Side-chain changes in a nanobody designed against a deazaflavin-dependent nitroreductase

The target is a deazaflavin-dependent nitroreductase: MSDFNKDIIEEFRTNNGTVSAMGFGRALVLVHSVGAKSGEPRINPLVALRDEDGWLIPASAGGSPKNPAWYYNLVAQPAIEIEYADDEGGISTAKVSARELTGAERDAAWKRFEERSEGFAKYQETAGDRVIPVFRLDPR

The starting binder is a 116-residue nanobody (VHH): QLQLVESGGGLVQAGGSLRLSCTASGSDLDKGWFRQGPGKEREFVAVILPDDGNTYYVDSVKGRFTISRDNAKNTLYLQMNSLKSEDTAVYYCAAIDWWSVGTIYWGKGTRVTVSS

Modelled complex:
């Protein structure tokens, strides 16, 4: 985890889920996963889109041709917990199942990311043959 | 392949100014500046977001530093005014995935020394 990740997690936890750095606001979720190889706990701050009772997260990795490590963690053990900024000005946790979207469902979610960020199409170009995965975090 | 090359570092007296440049190739990621002072961990300095051009700064540089970019030249700038000795650091250009906070690609760095 980079020192920047540690700073973001610290602000999230000490400021009721609000992170002013880089304009994240209340859009971050802290994804708790298990390292696919190590078995060690991992925490990744990710920007998520709210989707009814769930969340959408993209495995964008900045348009890298390789998936981020946390992608493999979620595939291997999809039953996870998240911390998120709730509607009451604090932090809540949720037990979720990470479900990798496919087909039309994935394409619809991808369009939502593109509507929020003009740069998402360029990520897919630089990712080459890697179709950037999208997970829905389904409450369980 | 993403490549980030910084330039413009040097020795400057307190109160002076420097302009750092970062030439990027191979990526349209969000760009920012970090720095690492002597004996310190690398810290965030400034970022400019691609969609709306909004800028964010660490509190210690607000009002003194200005981040900007020239998309036609694929170049990121950091204008540093009213420099203080505590601004002495190696400055790194960084390419950042806003959606995945831990995905950061680093340049080689350029040294800034502010003498009193």
């Amino acid at each position: 985890m980079s020192d920047f990740n540690k700073d973001i997690i610290e602000e999230f936890r000490t400021n009721n889920g609000t992170v002013s750095a880089m304009g994240f606001g209340r859009a971050l979720v802290l994804v708790h996963s298990v390292g696919a190889k190590s078995g060690e706990p991992r925490i990744n701050p990710l920007v998520a889109l709210r989707d009814e009772d769930g969340w959408l997260i993209p495995a964008s990795a900045g348009g890298s041709p390789k998936n981020p490590a946390w992608y493999y963690n979620l595939v291997a053990q999809p039953a996870i917990e998240i911390e998120y900024a709730d509607d009451e000005g604090g932090i809540s946790t949720a037990k979720v199942s990470a479900r990798e979207l496919t087909g039309a469902e994935r394409d619809a979610a991808w369009k939502r990311f593109e509507e929020r960020s003009e740069g998402f199409a360029k990520y897919q170009e630089t990712a080459g043959d890697r179709v950037i995965p999208v997970f829905r975090l389904d409450p369980r | 392949q993403l490549q980030l090359v910084e330039s413009g570092g040097g020795l400057v007296q307190a109160g002076g100014s420097l302009r750092l440049s970062c030439t990027a190739s191979g990526s349209d990621l969000d760009k920012g500046w970090f720095r690492q002072g002597p004996g310190k961990e690398r810290e965030f300095v400034a970022v400019i977001l691609p969609d709306d051009g909004n800028t964010y700064y660490v509190d210690s540089v607000k009002g003194r530093f200005t981040i900007s970019r020239d998309n036609a030249k694929n170049t990121l700038y950091l204008q540093m005014n009213s420099l203080k000795s505590e601004d002495t650091a190696v400055y790194y250009c960084a390419a950042i995935d806003w959606w995945s906070v831990g995905t950061i690609y680093w340049g080689k760095g350029t040294r800034v020394t502010v003498s009193s």

The site on the target comprises an N-terminal helix (Phe4, Asn5, Ile8), a loop carrying Met22 and Phe24, strand residues from Pro45 to Leu49, the Ser60 to Gly62 loop with nearby Trp70, and a largely helical stretch from Phe113 to Thr126. Binder residues 96 to 105 lie across these elements, flanked by contacts from other loops and the framework. Numbering is sequential along each chain and follows no antibody scheme.

All structures and binding outcomes here are computed from predicted interfaces, and none is measured. Each variant is made from, and compared with, the best design so far, called the reference.

1. S100D replaces a binder serine that only grazes target Pro45, Leu46, Ser60 and Trp70. The variant is predicted to be a better binder and becomes the reference. Asp100 packs against target Leu46 and hydrogen-bonds to Trp70, probably because the longer carboxylate reaches the indole NH more readily than a hydroxyl does.

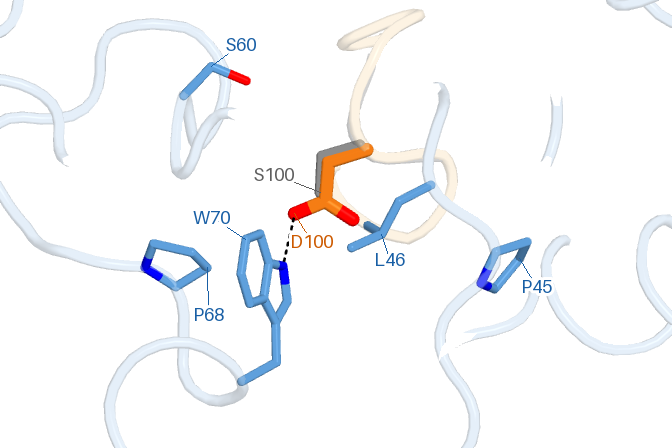
S100D is shown with the old side chain in gray, the new one in orange, and target Pro45, Leu46, Ser60 and Trp70 in blue. In every panel, a dashed line is a polar contact in that particular model; a bond that most other predictions lack is treated as absent in the text.

2. D28W+D97Y replaces two binder aspartates. Asp28 forms a salt bridge with target Lys122, while Asp97 hydrogen-bonds to target Ser60, Tyr123 and the backbone of Ala61 and Gly62. Modeling suggests a large loss of affinity, and the reference stands. Trp28 finds no stable partner, and Tyr97 rests against target Gly62 and Tyr123 without the hydrogen bonds. Either loss of polar pairing could contribute.

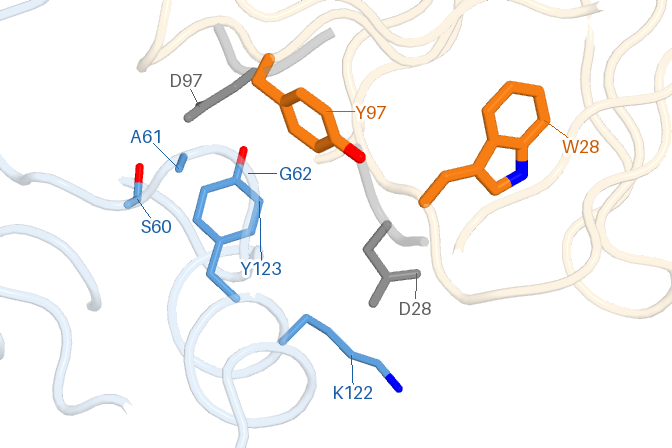
D28W+D97Y is shown with target Ser60, Ala61, Gly62, Lys122 and Tyr123.

3. V47A shortens binder Val47, which lies against target Met22. Under this change, predicted binding is essentially unaffected, so valine stays. Ala47 still meets the methionine, suggesting that the extra methyl groups add little.

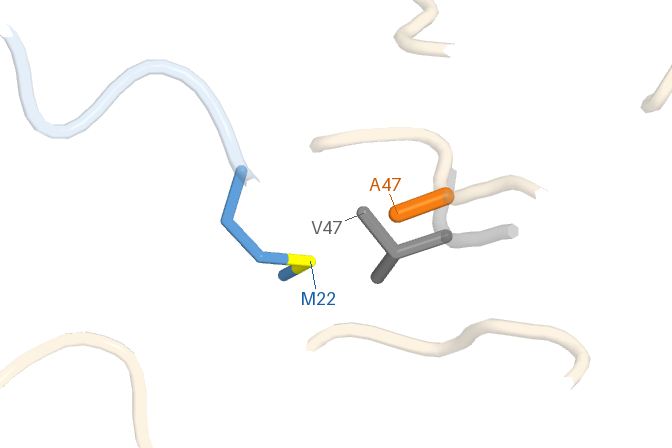
V47A is shown beside target Met22.

4. Y56T+V101L alters binder Tyr56, which touches target Met22 and Gly23, and Val101, which sits among target Phe4, Ile8, Phe24 and Pro45. In the model the variant looks like a worse binder, and it is dropped. Thr56 keeps only Met22. Leu101 loses Phe4 and a backbone hydrogen bond to Pro45, and binder Gly102 loses its bond to target Asn5. Leucine may displace the loop, although the smaller residue at 56 could also matter.

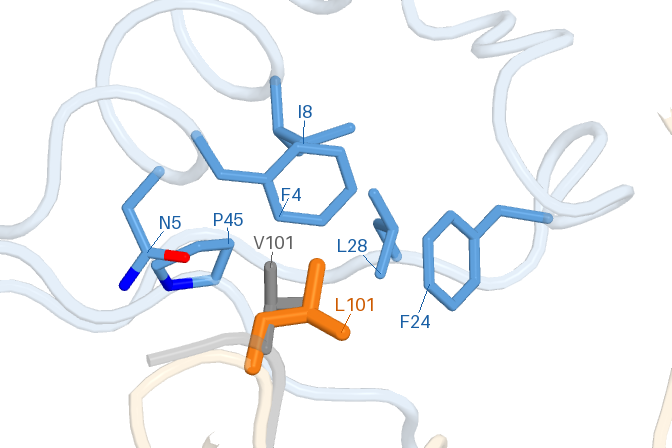
V101L is shown among target Phe4, Asn5, Ile8, Phe24 and Pro45.

5. D97I+T103N replaces the hydrogen-bonding binder Asp97 together with Thr103, which rests on target Ala61. Modeling suggests that the binder loses much of its affinity, and neither change is kept. No reliable bound arrangement emerges, so contacts cannot explain the result, though isoleucine has no side-chain group to take over the aspartate's bonds.

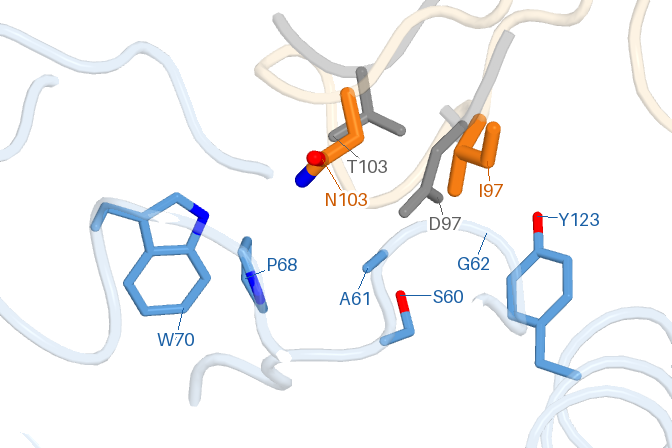
D97I+T103N is shown with target Ser60, Ala61, Gly62 and Tyr123.

6. D97W+W99Y changes binder Asp97 along with Trp99, which lies among target Val47, Leu49, Pro58, Phe113, Arg116, Ser117 and Phe120. Under these changes, computed binding is far worse, and the reference is retained. The binder's placement is again uncertain. Bulk at 97 and a smaller ring in a mostly hydrophobic pocket are both plausible costs.

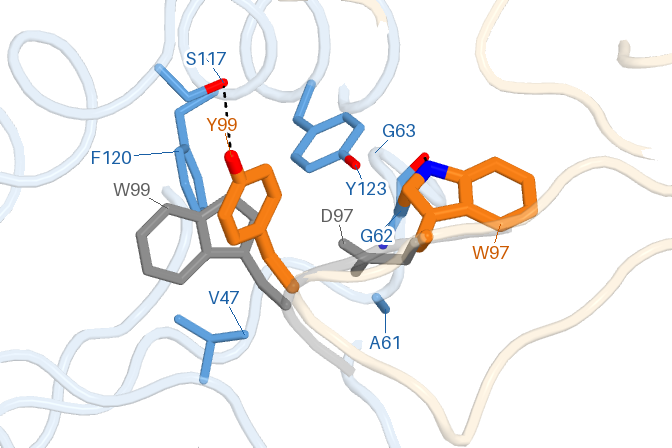
D97W+W99Y is shown with target Val47, Ala61, Gly62, Phe120 and Tyr123.

7. D97F alone replaces the binder carboxylate that links the target's Ser60 loop to Tyr123. The variant is predicted to be a far worse binder and is discarded. Phe97 touches only target Gly62, while binder Trp99 and Val101 lose their backbone bonds to target Val47 and Pro45. The ring apparently both removes a polar network and disturbs the neighboring backbone.

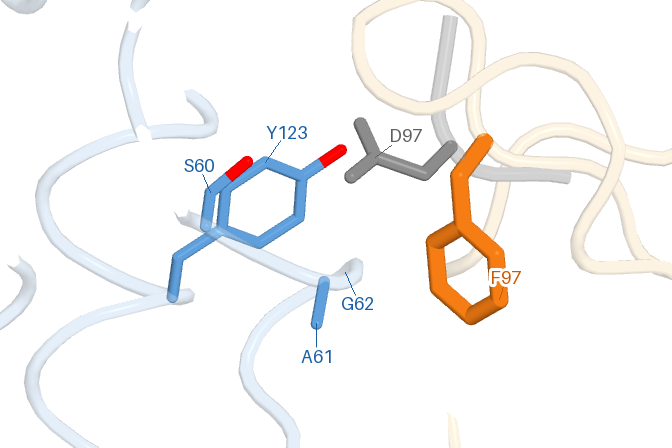
D97F is shown with target Ser60, Ala61, Gly62 and Tyr123.

8. W98Y+V101P alters binder Trp98, which contacts target Met22, Phe24 and Val47, and Val101, in the patch around target Phe4. Modeling suggests a gain in affinity, and both changes enter the reference. Tyr98 keeps the same packing partners, Pro101 meets target Phe4, Ile8 and Phe24, and binder Asp30 replaces Phe44 against target Met22. Hydrogen bonds to target Met22, Pro45 and Ser117 are lost, so the contacts do not readily explain the gain. Proline may stiffen the loop, but neither change can be credited alone.

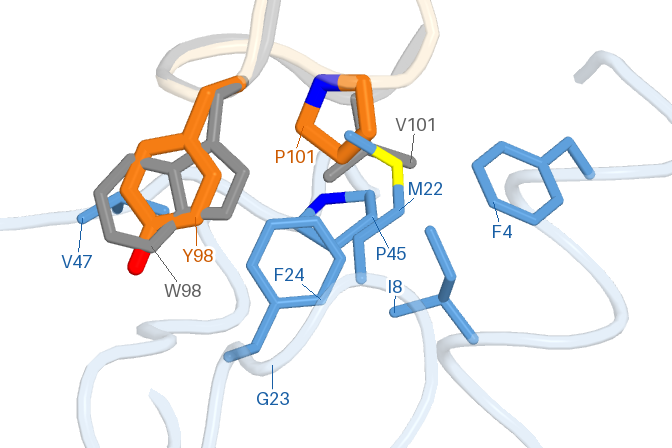
W98Y+V101P is shown with target Phe4, Ile8, Met22, Phe24 and Val47.

9. D28K reverses the charge of binder Asp28, now lying against target Gly119 and Lys122. Predicted binding is about the same, and aspartate stays. Lys28 still touches target Lys122, which suggests that charge pairing matters little here.

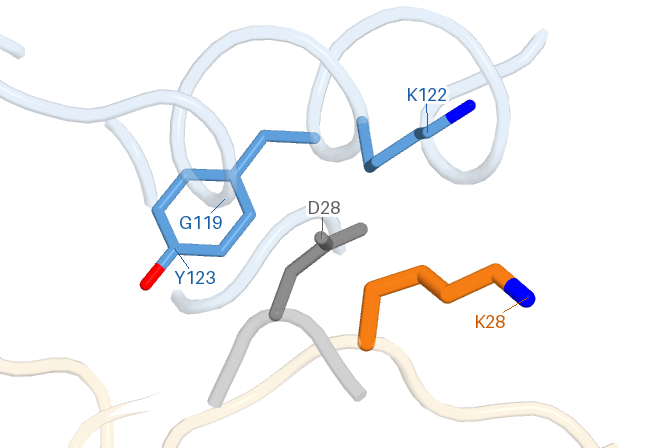
D28K is shown with target Gly119, Lys122 and Tyr123.

10. L29N puts an amide in place of binder Leu29, which contacts target Gly62 and Tyr123. The modeled variant looks like neither a better nor a worse binder and is not adopted. Asn29 keeps only Tyr123, so leucine's contact with the glycine seems dispensable.

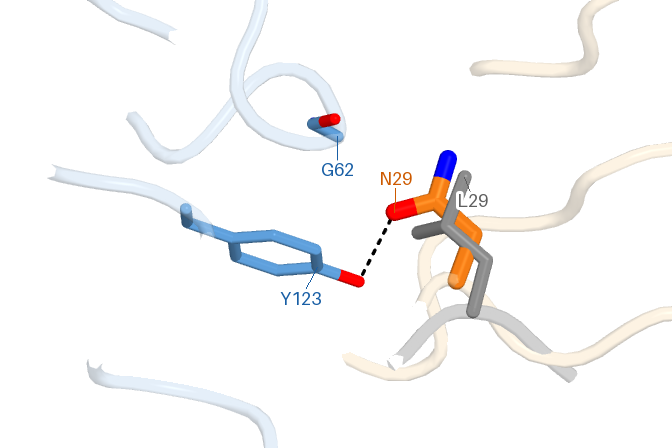
L29N is shown beside target Gly62 and Tyr123.

11. D97S substitutes a small polar residue for binder Asp97, the partner of target Ser60, Ala61, Gly62 and Tyr123. Modeling suggests a loss of affinity, and aspartate is retained. Ser97 merely brushes the target loop. Polarity alone appears insufficient without the reach and acceptor atoms of the carboxylate.

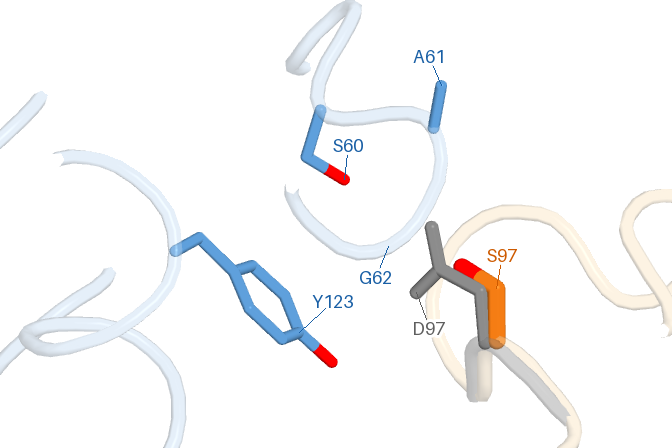
D97S is shown with target Ser60, Ala61, Gly62 and Tyr123.

12. Y56W+Y105W enlarges binder Tyr56, beside target Met22 and Gly23, and Tyr105, which hydrogen-bonds to the backbone of target Ala61. Under these changes, computed binding is essentially unaffected, and both tyrosines stay. Trp56 adds target Ser20, while Trp105 trades the hydrogen bond for contact with target Gly62. The effects may be small or may cancel.

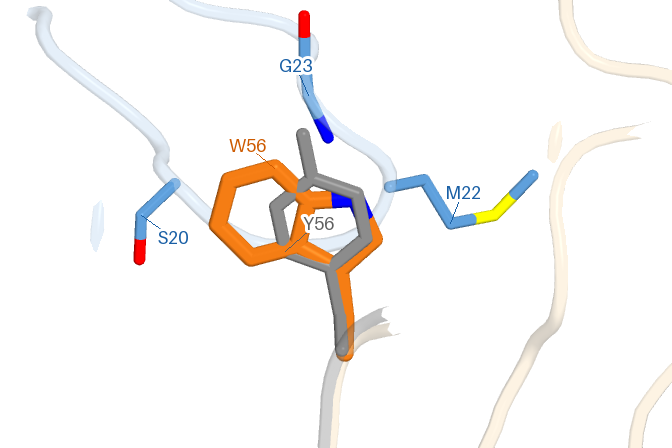
Y56W is shown with target Ser20, Met22 and Gly23.

13. P101W+I104V changes binder Pro101, set against target Phe4, Ile8 and Phe24, and Ile104, which also touches Phe4. The variant is predicted to be a far worse binder and is set aside. Trp101 exchanges target Ile8 for Met22, Val104 makes no lasting contact, and binder Gly102 loses its bond to target Asn5. Crowding at 101 and lost packing at 104 may both contribute.

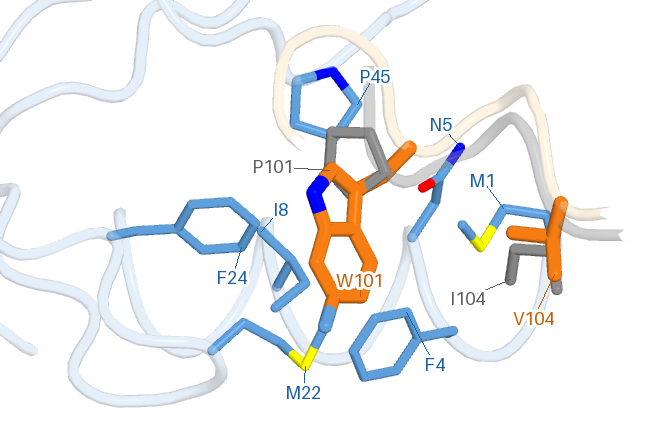
P101W+I104V is shown with target Phe4, Asn5, Ile8, Met22 and Phe24.

14. L29F introduces a ring where binder Leu29 meets target Gly62 and Tyr123. Modeling suggests that the binder retains about the same affinity, and the reference is unchanged. Phe29 has the same partners and, taken with L29N, points to a tolerant position.

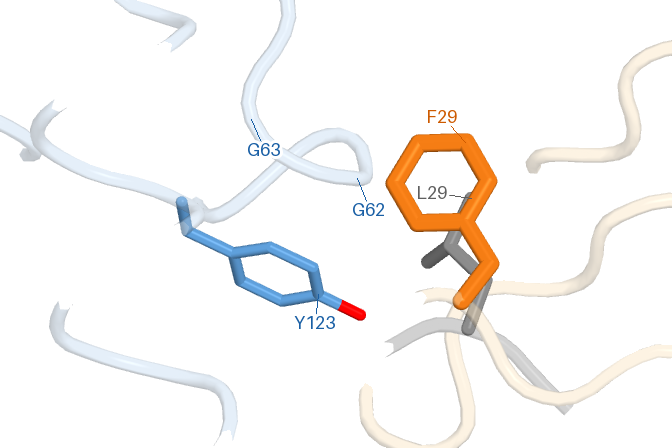
L29F is shown with target Gly62, Gly63 and Tyr123.

15. P50W replaces binder Pro50, which has no persistent contact with the target. Under this change, predicted binding is better, and the variant becomes the reference. Trp50 only skims target Gly119, but neighboring binder Asp51 regains its packing and hydrogen bond with target Ser117 and bonds to the Gly119 backbone. The benefit is probably indirect, through repositioning of the binder loop.

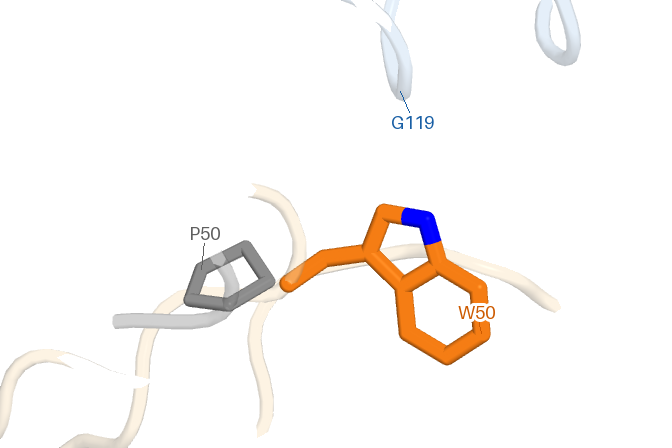
P50W is shown beside target Gly119.

16. Y98L+T103W alters binder Tyr98, against target Met22, Phe24 and Val47, and Thr103, against target Ala61. In the model the variant looks like a worse binder, and it is not kept. Leu98 loses target Val47. Trp103 reaches target Ser64 and Pro68 and bonds to the Ala61 backbone, while binder Tyr105 loses its own bond there. The added contacts apparently fail to offset these losses.

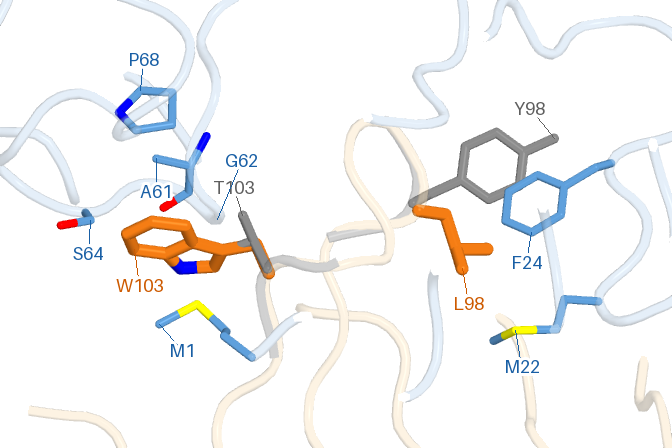
Y98L+T103W is shown with target Met22, Phe24, Ala61, Ser64 and Pro68.

17. V47I+Y105I changes binder Val47, on target Met22, and Tyr105, bonded to the backbone of target Ala61. Modeling suggests that affinity falls, so the reference stands. Ile47 still touches Met22, although binder Asp30 no longer does, and Ile105 has no steady partner. Losing the tyrosine is a plausible cause, but its effect is not isolated.

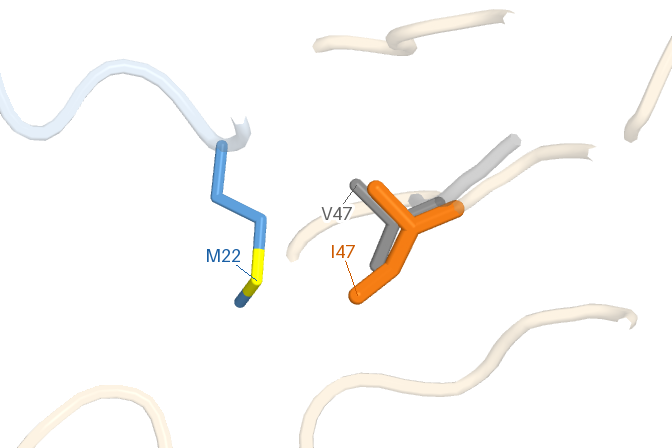
V47I is shown beside target Met22.

18. P101L replaces the binder proline that meets target Phe4, Ile8 and Phe24. Under this change, computed binding is far worse, and proline stays. Leu101 keeps these partners and adds target Pro45, but binder Gly102 and Asp51 lose their bonds to target Asn5 and Gly119, respectively. The Asn5 bond disappears in every variant with leucine or tryptophan at 101, suggesting that bulk here displaces the backbone.

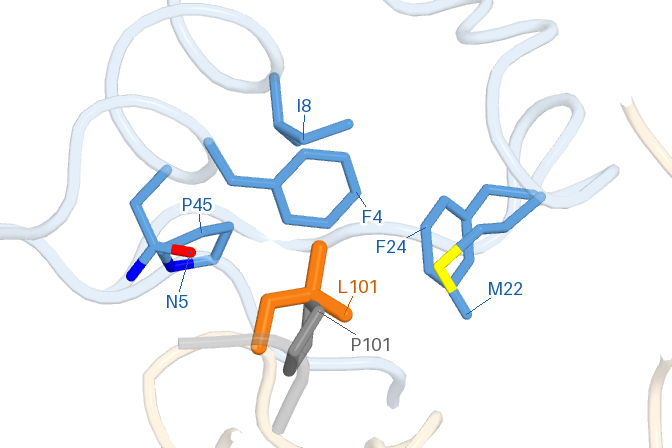
P101L is shown among target Phe4, Asn5, Ile8, Phe24 and Pro45.

The best design overall carries P50W+W98Y+S100D+V101P and is predicted to bind far better than the starting nanobody: QLQLVESGGGLVQAGGSLRLSCTASGSDLDKGWFRQGPGKEREFVAVILWDDGNTYYVDSVKGRFTISRDNAKNTLYLQMNSLKSEDTAVYYCAAIDYWDPGTIYWGKGTRVTVSS

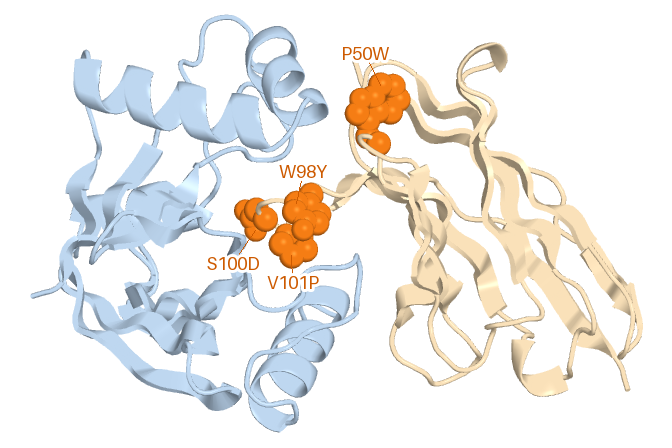
The whole final complex is shown with the target in pale blue, the binder in pale orange, and side chains that differ from the start as orange spheres.

The predictions favor a binder whose residues 97 to 105 match polar groups closely while fitting the target's hydrophobic patches. The clearest preference is for aspartate at 97, bonded to the target's Ser60 loop and Tyr123. A second aspartate at 100 suits target Trp70. Position 101 favors a compact nonpolar residue that lets binder Gly102 bond to target Asn5, with proline doing best in combination with Tyr98. Outside this loop, tryptophan at 50 is favored, possibly through its effect on binder Asp51.

An aromatic residue at binder position 98, along with Trp99, Thr103, Ile104 and Tyr105, appears worth keeping, although that evidence comes only from paired changes. Binder positions 28, 29 and 47 tolerate the single changes tried without predicted gain. The predictions argue against replacing Asp97 with either a hydrophobic or a shorter polar residue, against bulk at 101, and against assuming that added contacts will compensate for a disturbed loop.